Student: The target is a CYTH domain-containing protein from the Patescibacteria group, possibly just one domain of it: MKLHFKGQYQSNPRMLMRRCSYAEIRTREVSYARRLGGLEYPRFHAYVELTDDGFTVNLHLDQKRPSYGTHTAHSGEYEGELVESEGRRIKTVIEGMRLKK

The starting nanobody, numbered sequentially along its chain, is: QVQLQESGGGLVQAGGSLRLSCAASGRINSNAFMAWFRQTPGKEREFVAAISLSSGSTLYADSVKGRLTISRGNAKNTVSLQMNVLKPDDTAVYYCAAIQVRGPGQYTYWGQGTQVTVSS

Predicted complex (target, then binder):
């Protein structure tokens, strides 16, 4: 699920993700995660990209640590609904921090 | 300050059914998730199912899809796990968890666990 945020906000995207309760993960590239349970997985996982007029948040759900041979072919309607609900929450939080000039 | 109490564990024959319940006391906000995890001796605790308290959206581990169902209970801040077609491999201590967000912080609370034993 990809969210598009256009215009200017009170903080940079890193801080906006922290306000959504996402923790930064630094591996090969920077990403953000919010746990669904008491362990590292399952989690919401997000990548943030800057664009000409704002930024995007690409949100998905990880059920377990990445491994070979695992494919999300049956990350079906339940996972889609859960990701969409989380996306709406993120959108509400970030849009609440939009600058009004 | 959040306490979780599991109930409903016990001994059941393979193919049988069991219903676990978990009640949370204390303050639980509307964006919280409640979840079930399970653990066998010598293994890491594994995810079973989660539910959003606000939307009712659910998530299941592949190993339990179609057999176990998480739902919100009638009482506030209560979830249940309906366990059908139980297998010996489902034998474990089942833990309830509550995960909530307060500002930039994420807080996780665990119950004490309830034993489920599936005999052949």
């Amino acid at each position: 699920m990809k969210l598009h945020f256009k215009g200017q906000y009170q903080s940079n995207p890193r801080m906006l993700m922290r306000r959504c309760s996402y923790a930064e993960i630094r591996t090969r590239e920077v990403s953000y995660a919010r746990r669904l349970g008491g362990l590292e997985y399952p989690r919401f996982h997000a990548y943030v990209e800057l664009t000409d007029d704002g930024f995007t948040v690409n949100l998905h759900l990880d059920q377990k640590r990445p491994s070979y041979g695992t494919h999300t072919a049956h990350s079906g309607e339940y996972e889609g609904e859960l990701v969409e609900s989380e996306g709406r929450r993120i959108k509400t939080v970030i849009e609440g921090m939009r600058l009004k000039k | 300050q959040v306490q979780l109490q599991e109930s409903g564990g016990g001994l059941v024959q393979a193919g049988g059914s069991l219903r676990l319940s978990c009640a949370a006391s204390g303050r639980i906000n509307s964006n919280a998730f409640m979840a079930w995890f399970r653990q066998t001796p010598g293994k890491e605790r594994e995810f079973v199912a989660a539910i959003s308290l606000s939307s009712g959206s659910t998530l299941y581990a592949d190993s339990v899809k179609g057999r176990l169902t998480i739902s919100r209970g009638n009482a506030k801040n209560t979830v249940s796990l309906q366990m059908n077609v139980l297998k010996p491999d489902d034998t474990a201590v089942y833990y309830c968890a509550a995960i909530q967000v307060r500002g930039p912080g994420q807080y996780t609370y665990w119950g004490q666990g309830t034993q489920v034993t599936v005999s052949s």

Tutor: The structures and binding effects here are model predictions, so experiments might show something different.

Student: How does Q106->H, in the binder's CDR3, change affinity for the target?

Tutor: It probably lowers it. Neither the starting design nor the mutant has a reliably modelled pose, so no contact explains the drop. We keep Q106.

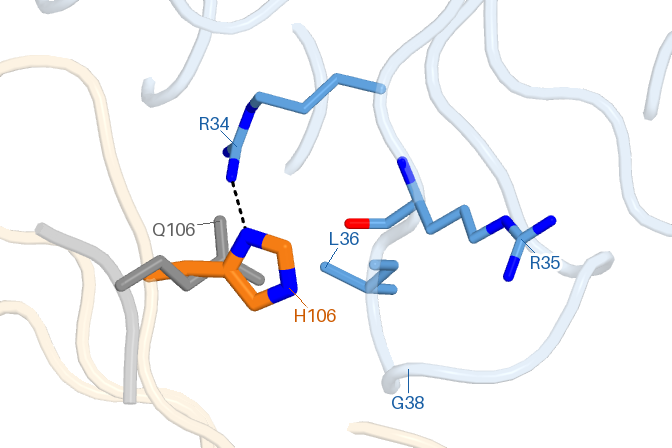
Q106->H near target R34, R35 and L36, with the old side chain gray, the new one orange and the target's residues blue. Only one of the repeated predictions is pictured each time, with dashes for its possible hydrogen bonds; a bond that most other predictions lack is treated as absent in the text.

Student: Does binding get worse or better with Q106->I?

Tutor: Worse, most likely. Isoleucine replaces a polar amide with a branched hydrocarbon, but the binder's placement remains too uncertain to say why that matters.

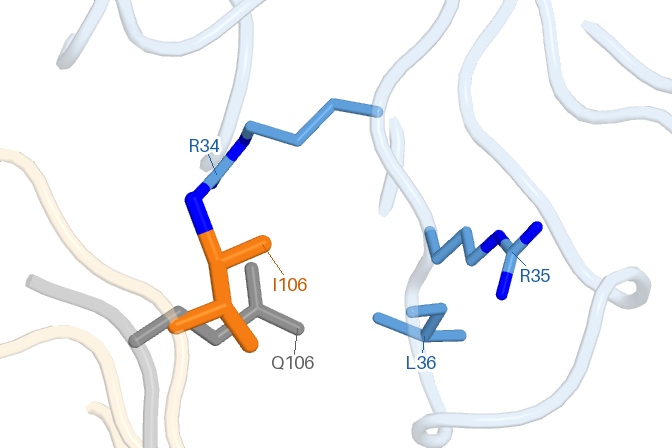
Q106->I near target R34, R35 and L36.

Student: Would ordering L59->Q, in CDR2, give me a better binder than I have now?

Tutor: No, a worse one is predicted. This swap goes from hydrophobic to polar, again without a dependable pose to interpret. The starting design remains the parent sequence.

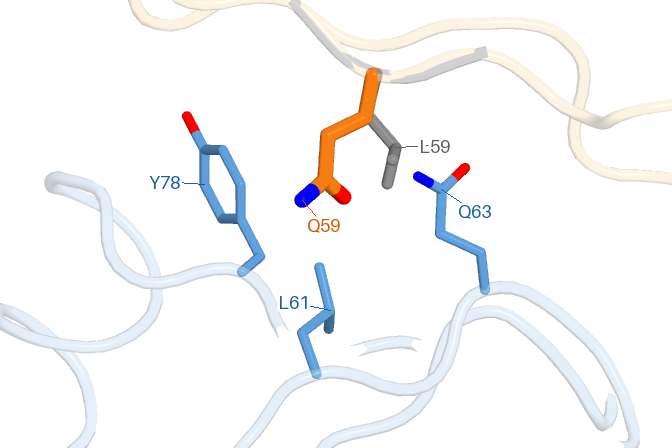
L59->Q near target L61, Q63 and Y78.

Student: What does S52->Y, also in CDR2, do to affinity?

Tutor: It probably raises it, and a credible pose now emerges. Y52 lies against target L82, S85 and E86 and hydrogen-bonds to E86. Tyrosine offers a broad ring to cover this helix and a hydroxyl that reaches much farther than serine's, which may be what anchors the binder. Y52 joins the parent sequence.

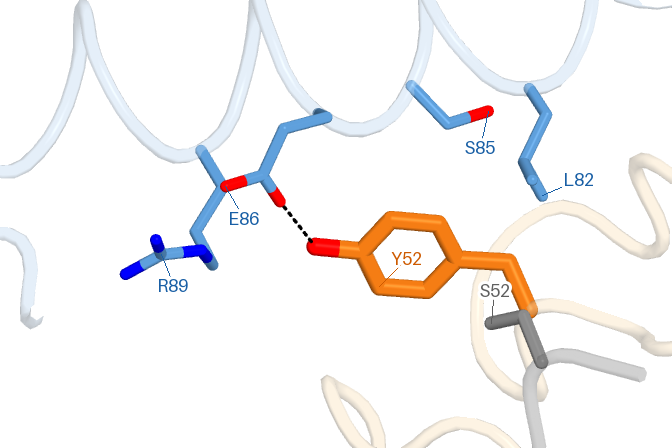
S52->Y near target L82, S85, E86 and R89.

Student: Is binding worse or better with T108->G, in CDR3?

Tutor: Most likely worse. T108 rests against G37 in a target loop, and with glycine the pose becomes uncertain. Removing the side chain presumably costs that contact and loosens CDR3, so T108 stays.

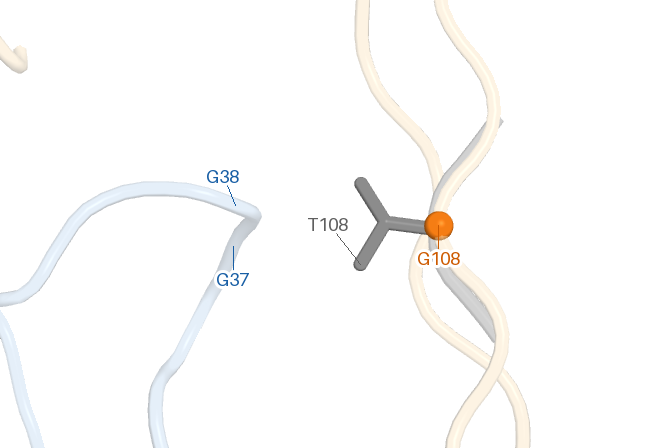
T108->G near target G37 and G38.

Student: Would S57->G, in CDR2, be a better binder to order?

Tutor: No, it is predicted to be about equivalent. S57 sits against target E81 and L82 and hydrogen-bonds to S85 and the backbone of E81. Glycine only grazes those residues, and binder L59 also loses touch with target E79. Apparently these contacts contribute little overall. With no gain, the parent sequence keeps S57.

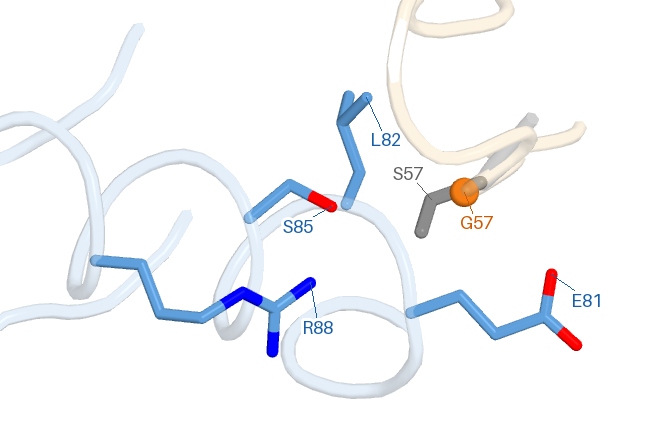
S57->G near target E81, L82, S85 and R88.

Student: How does V101->W, in CDR3, affect affinity?

Tutor: It probably lowers it sharply. Valine just brushes target S21, R34 and R89, and with tryptophan the model no longer settles on a pose. Light contact need not mean spare room: the large indole may simply not fit. We keep V101.

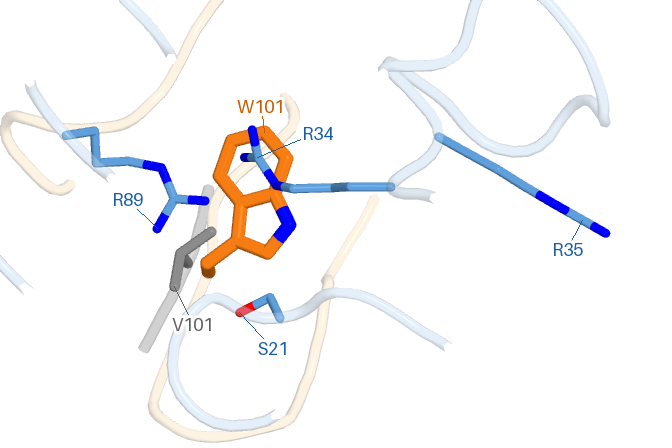
V101->W near target S21, R34, R35 and R89.

Student: Does binding get worse or better with P104->Y and G105->T together, in CDR3?

Tutor: Better, most likely. Y104 keeps the backbone hydrogen bond that proline makes to target S21 and adds packing against R19, whose long, flat-ended side chain suits an aromatic partner. T105, like glycine, hardly meets S21, though it could stiffen the loop. The mutations arrive together, so neither can take the credit alone. Both enter the parent sequence.

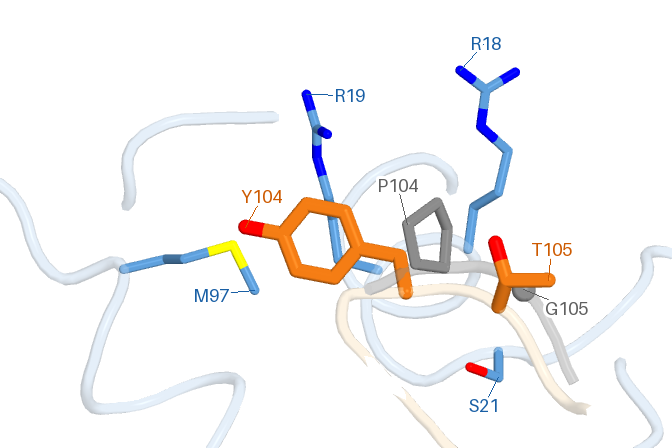
P104->Y and G105->T near target R18, R19, S21 and M97.

Student: On this parent sequence, would ordering Q106->I give me a better binder?

Tutor: No, a far worse one is expected, and this time the contacts suggest why. Q106 hydrogen-bonds to target R34 and to the backbone of R35, both in a strand. Isoleucine's side chain can make neither bond, and the mutant has no trustworthy pose. Q106 stays.

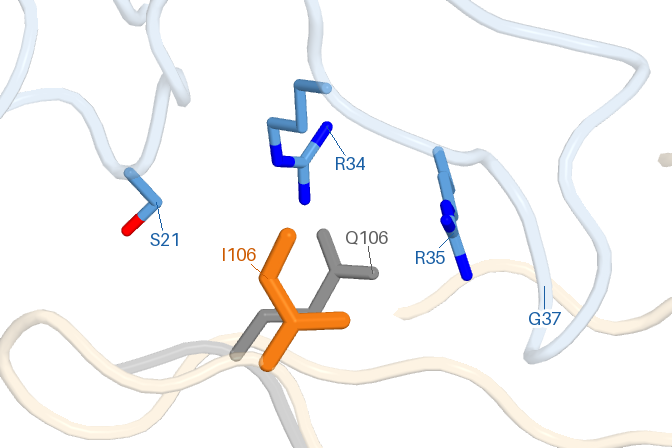
Q106->I near target S21, R34, R35 and G37.

Student: How does L59->T change affinity?

Tutor: It probably lowers it. Leucine nestles among target P42, L61, Q63 and L82, a largely hydrophobic patch. Threonine still meets L61 and L82 and gains a hydrogen bond to Q63, but gives up the packing on P42 and Q63. The new bond seems a poor trade for leucine's nonpolar bulk, so we keep L59.

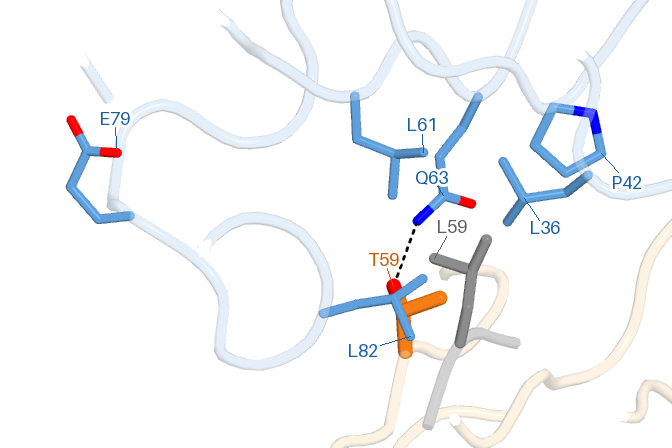
L59->T near target P42, L61, Q63 and L82.

Student: Is binding worse or better with Y104->V?

Tutor: Most likely worse. Valine retains both the packing on target R19 and the backbone bond to S21, so the contacts alone don't explain it. My inference is that a ring covers the arginine more fully. Y104 stays.

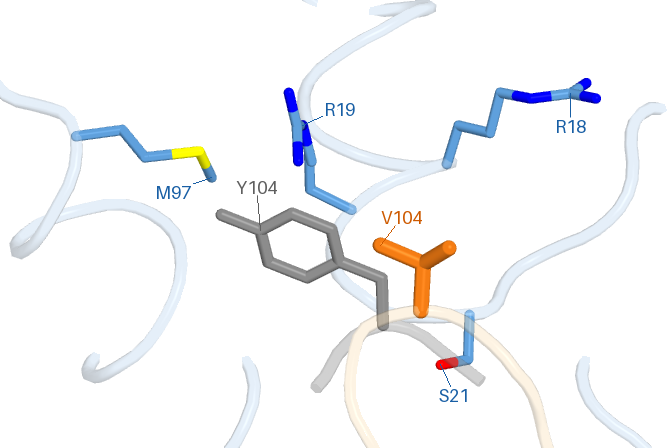
Y104->V near target R18, R19, S21 and M97.

Student: Would I get a better binder by ordering S57->K?

Tutor: No, the prediction is a worse one. In the current parent sequence, serine lies against target E81 and L82. Lysine does too, and adds a salt bridge to E81. An exposed salt bridge may not repay the cost of holding a long, flexible side chain still. Since glycine is tolerated, this position seems to prefer something small, and S57 stays.

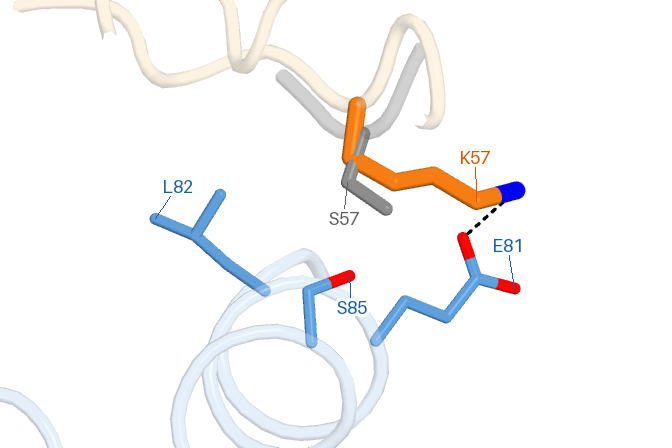
S57->K near target E81, L82 and S85.

Student: What happens to affinity with T58->P in CDR2 plus Y104->W in CDR3?

Tutor: It probably stays about the same. T58 has no consistent contact with the target, and proline only skims L82. W104, like tyrosine, lies on R19 and keeps the backbone bond to S21. That fits a preference for an aromatic ring at 104, although the two mutations could be offsetting each other. Neither is carried forward.

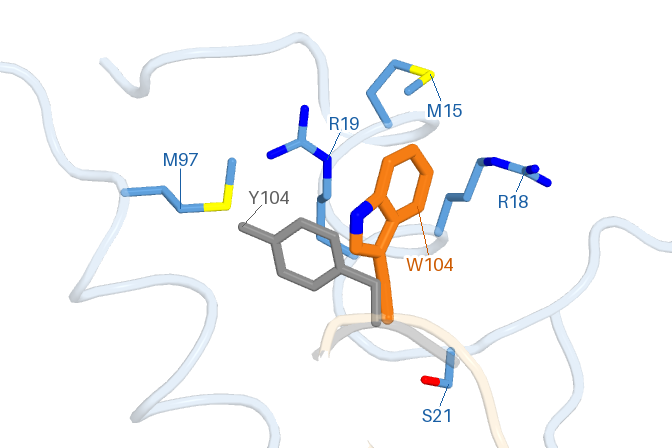
Y104->W near target M15, R18, R19 and S21.

Student: Does binding get worse or better with F33->I, in CDR1?

Tutor: Much better, most likely. Phenylalanine contacts target L36, F44 and L82, while isoleucine contacts only F44. However, binder Y52 regains its packing and hydrogen bond with target E86, which are missing just before this mutation. Perhaps the bulky ring holds the binder slightly off the helix, and a smaller hydrophobic residue lets it settle. I33 joins the parent sequence.

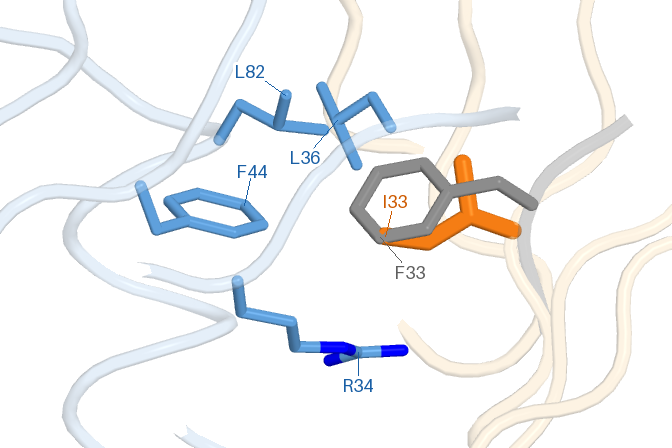
F33->I near target R34, L36, F44 and L82.

Student: Would ordering L59->K give me a better binder?

Tutor: No, it is predicted to be far worse. Leucine now packs against target L61, Q63 and L82, and lysine leaves the pose unresolved. Burying a charge beside two leucines is likely costly. Glutamine and threonine also fare worse here, so this site appears to need a hydrophobic side chain. L59 stays.

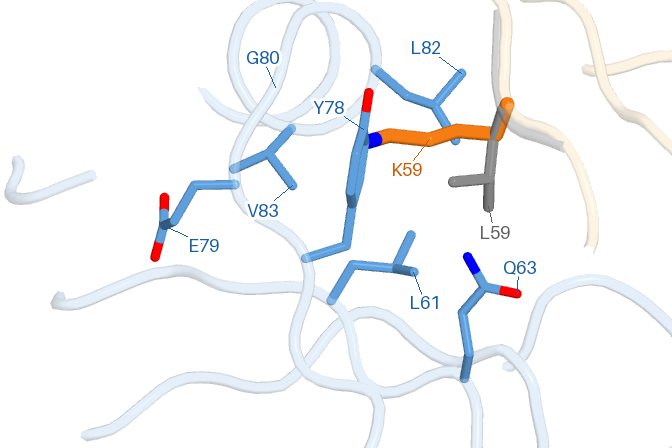
L59->K near target L61, Q63, E79 and L82.

Student: How do Y52->S and Q106->I together change affinity?

Tutor: They probably lower it greatly, and no convincing pose remains. Serine removes the ring that covers target L82, S85 and E86, along with the hydroxyl that reaches E86. Isoleucine removes the amide that bonds to R34 and the R35 backbone. This mutant can't apportion the loss, but the earlier single mutants favor both Y52 and Q106. Neither mutation is kept.

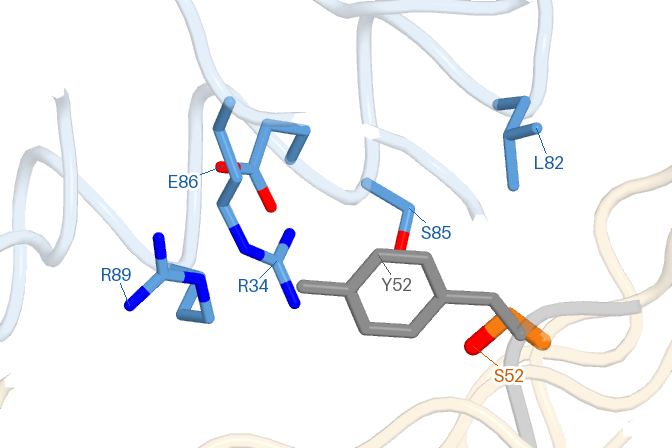
Y52->S near target L82, S85, E86 and R89.

Student: That is the last mutant. Which design comes out best?

Tutor: The one carrying F33->I, S52->Y, P104->Y and G105->T. It has a confidently modelled interface and is predicted to bind far better than the starting design.

Its sequence is: QVQLQESGGGLVQAGGSLRLSCAASGRINSNAIMAWFRQTPGKEREFVAAIYLSSGSTLYADSVKGRLTISRGNAKNTVSLQMNVLKPDDTAVYYCAAIQVRGYTQYTYWGQGTQVTVSS

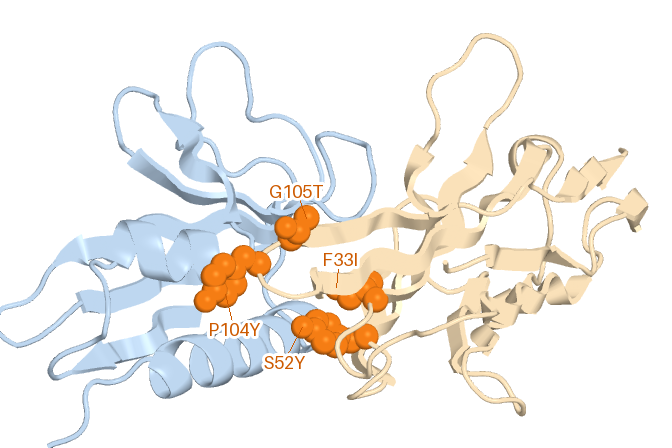
The whole final complex, with the target pale blue, the binder pale orange and the side chains that differ from the start as orange spheres.

Student: So what does this target want from a binder?

Tutor: In CDR2, the predictions favor a tyrosine at 52 to cover the target helix at L82, S85 and E86, and a leucine at 59 against target L61, Q63 and L82. In CDR1, they prefer a compact hydrophobic residue at 33, with isoleucine meeting target F44.

In CDR3, they favor glutamine at 106 to hydrogen-bond with target R34 and the R35 backbone, and an aromatic ring at 104 over target R19, tested alongside threonine at 105. Binder F37, F47 and I99 add packing on the target's loops, though no mutant probes them.

They argue against bulk at 33 or 101, polar or charged residues at 59, lysine at 57, glycine at 108, and replacing the amide at 106. An extra hydrogen bond or salt bridge does not by itself improve predicted binding here; fitting the size and polarity of each site seems to matter more.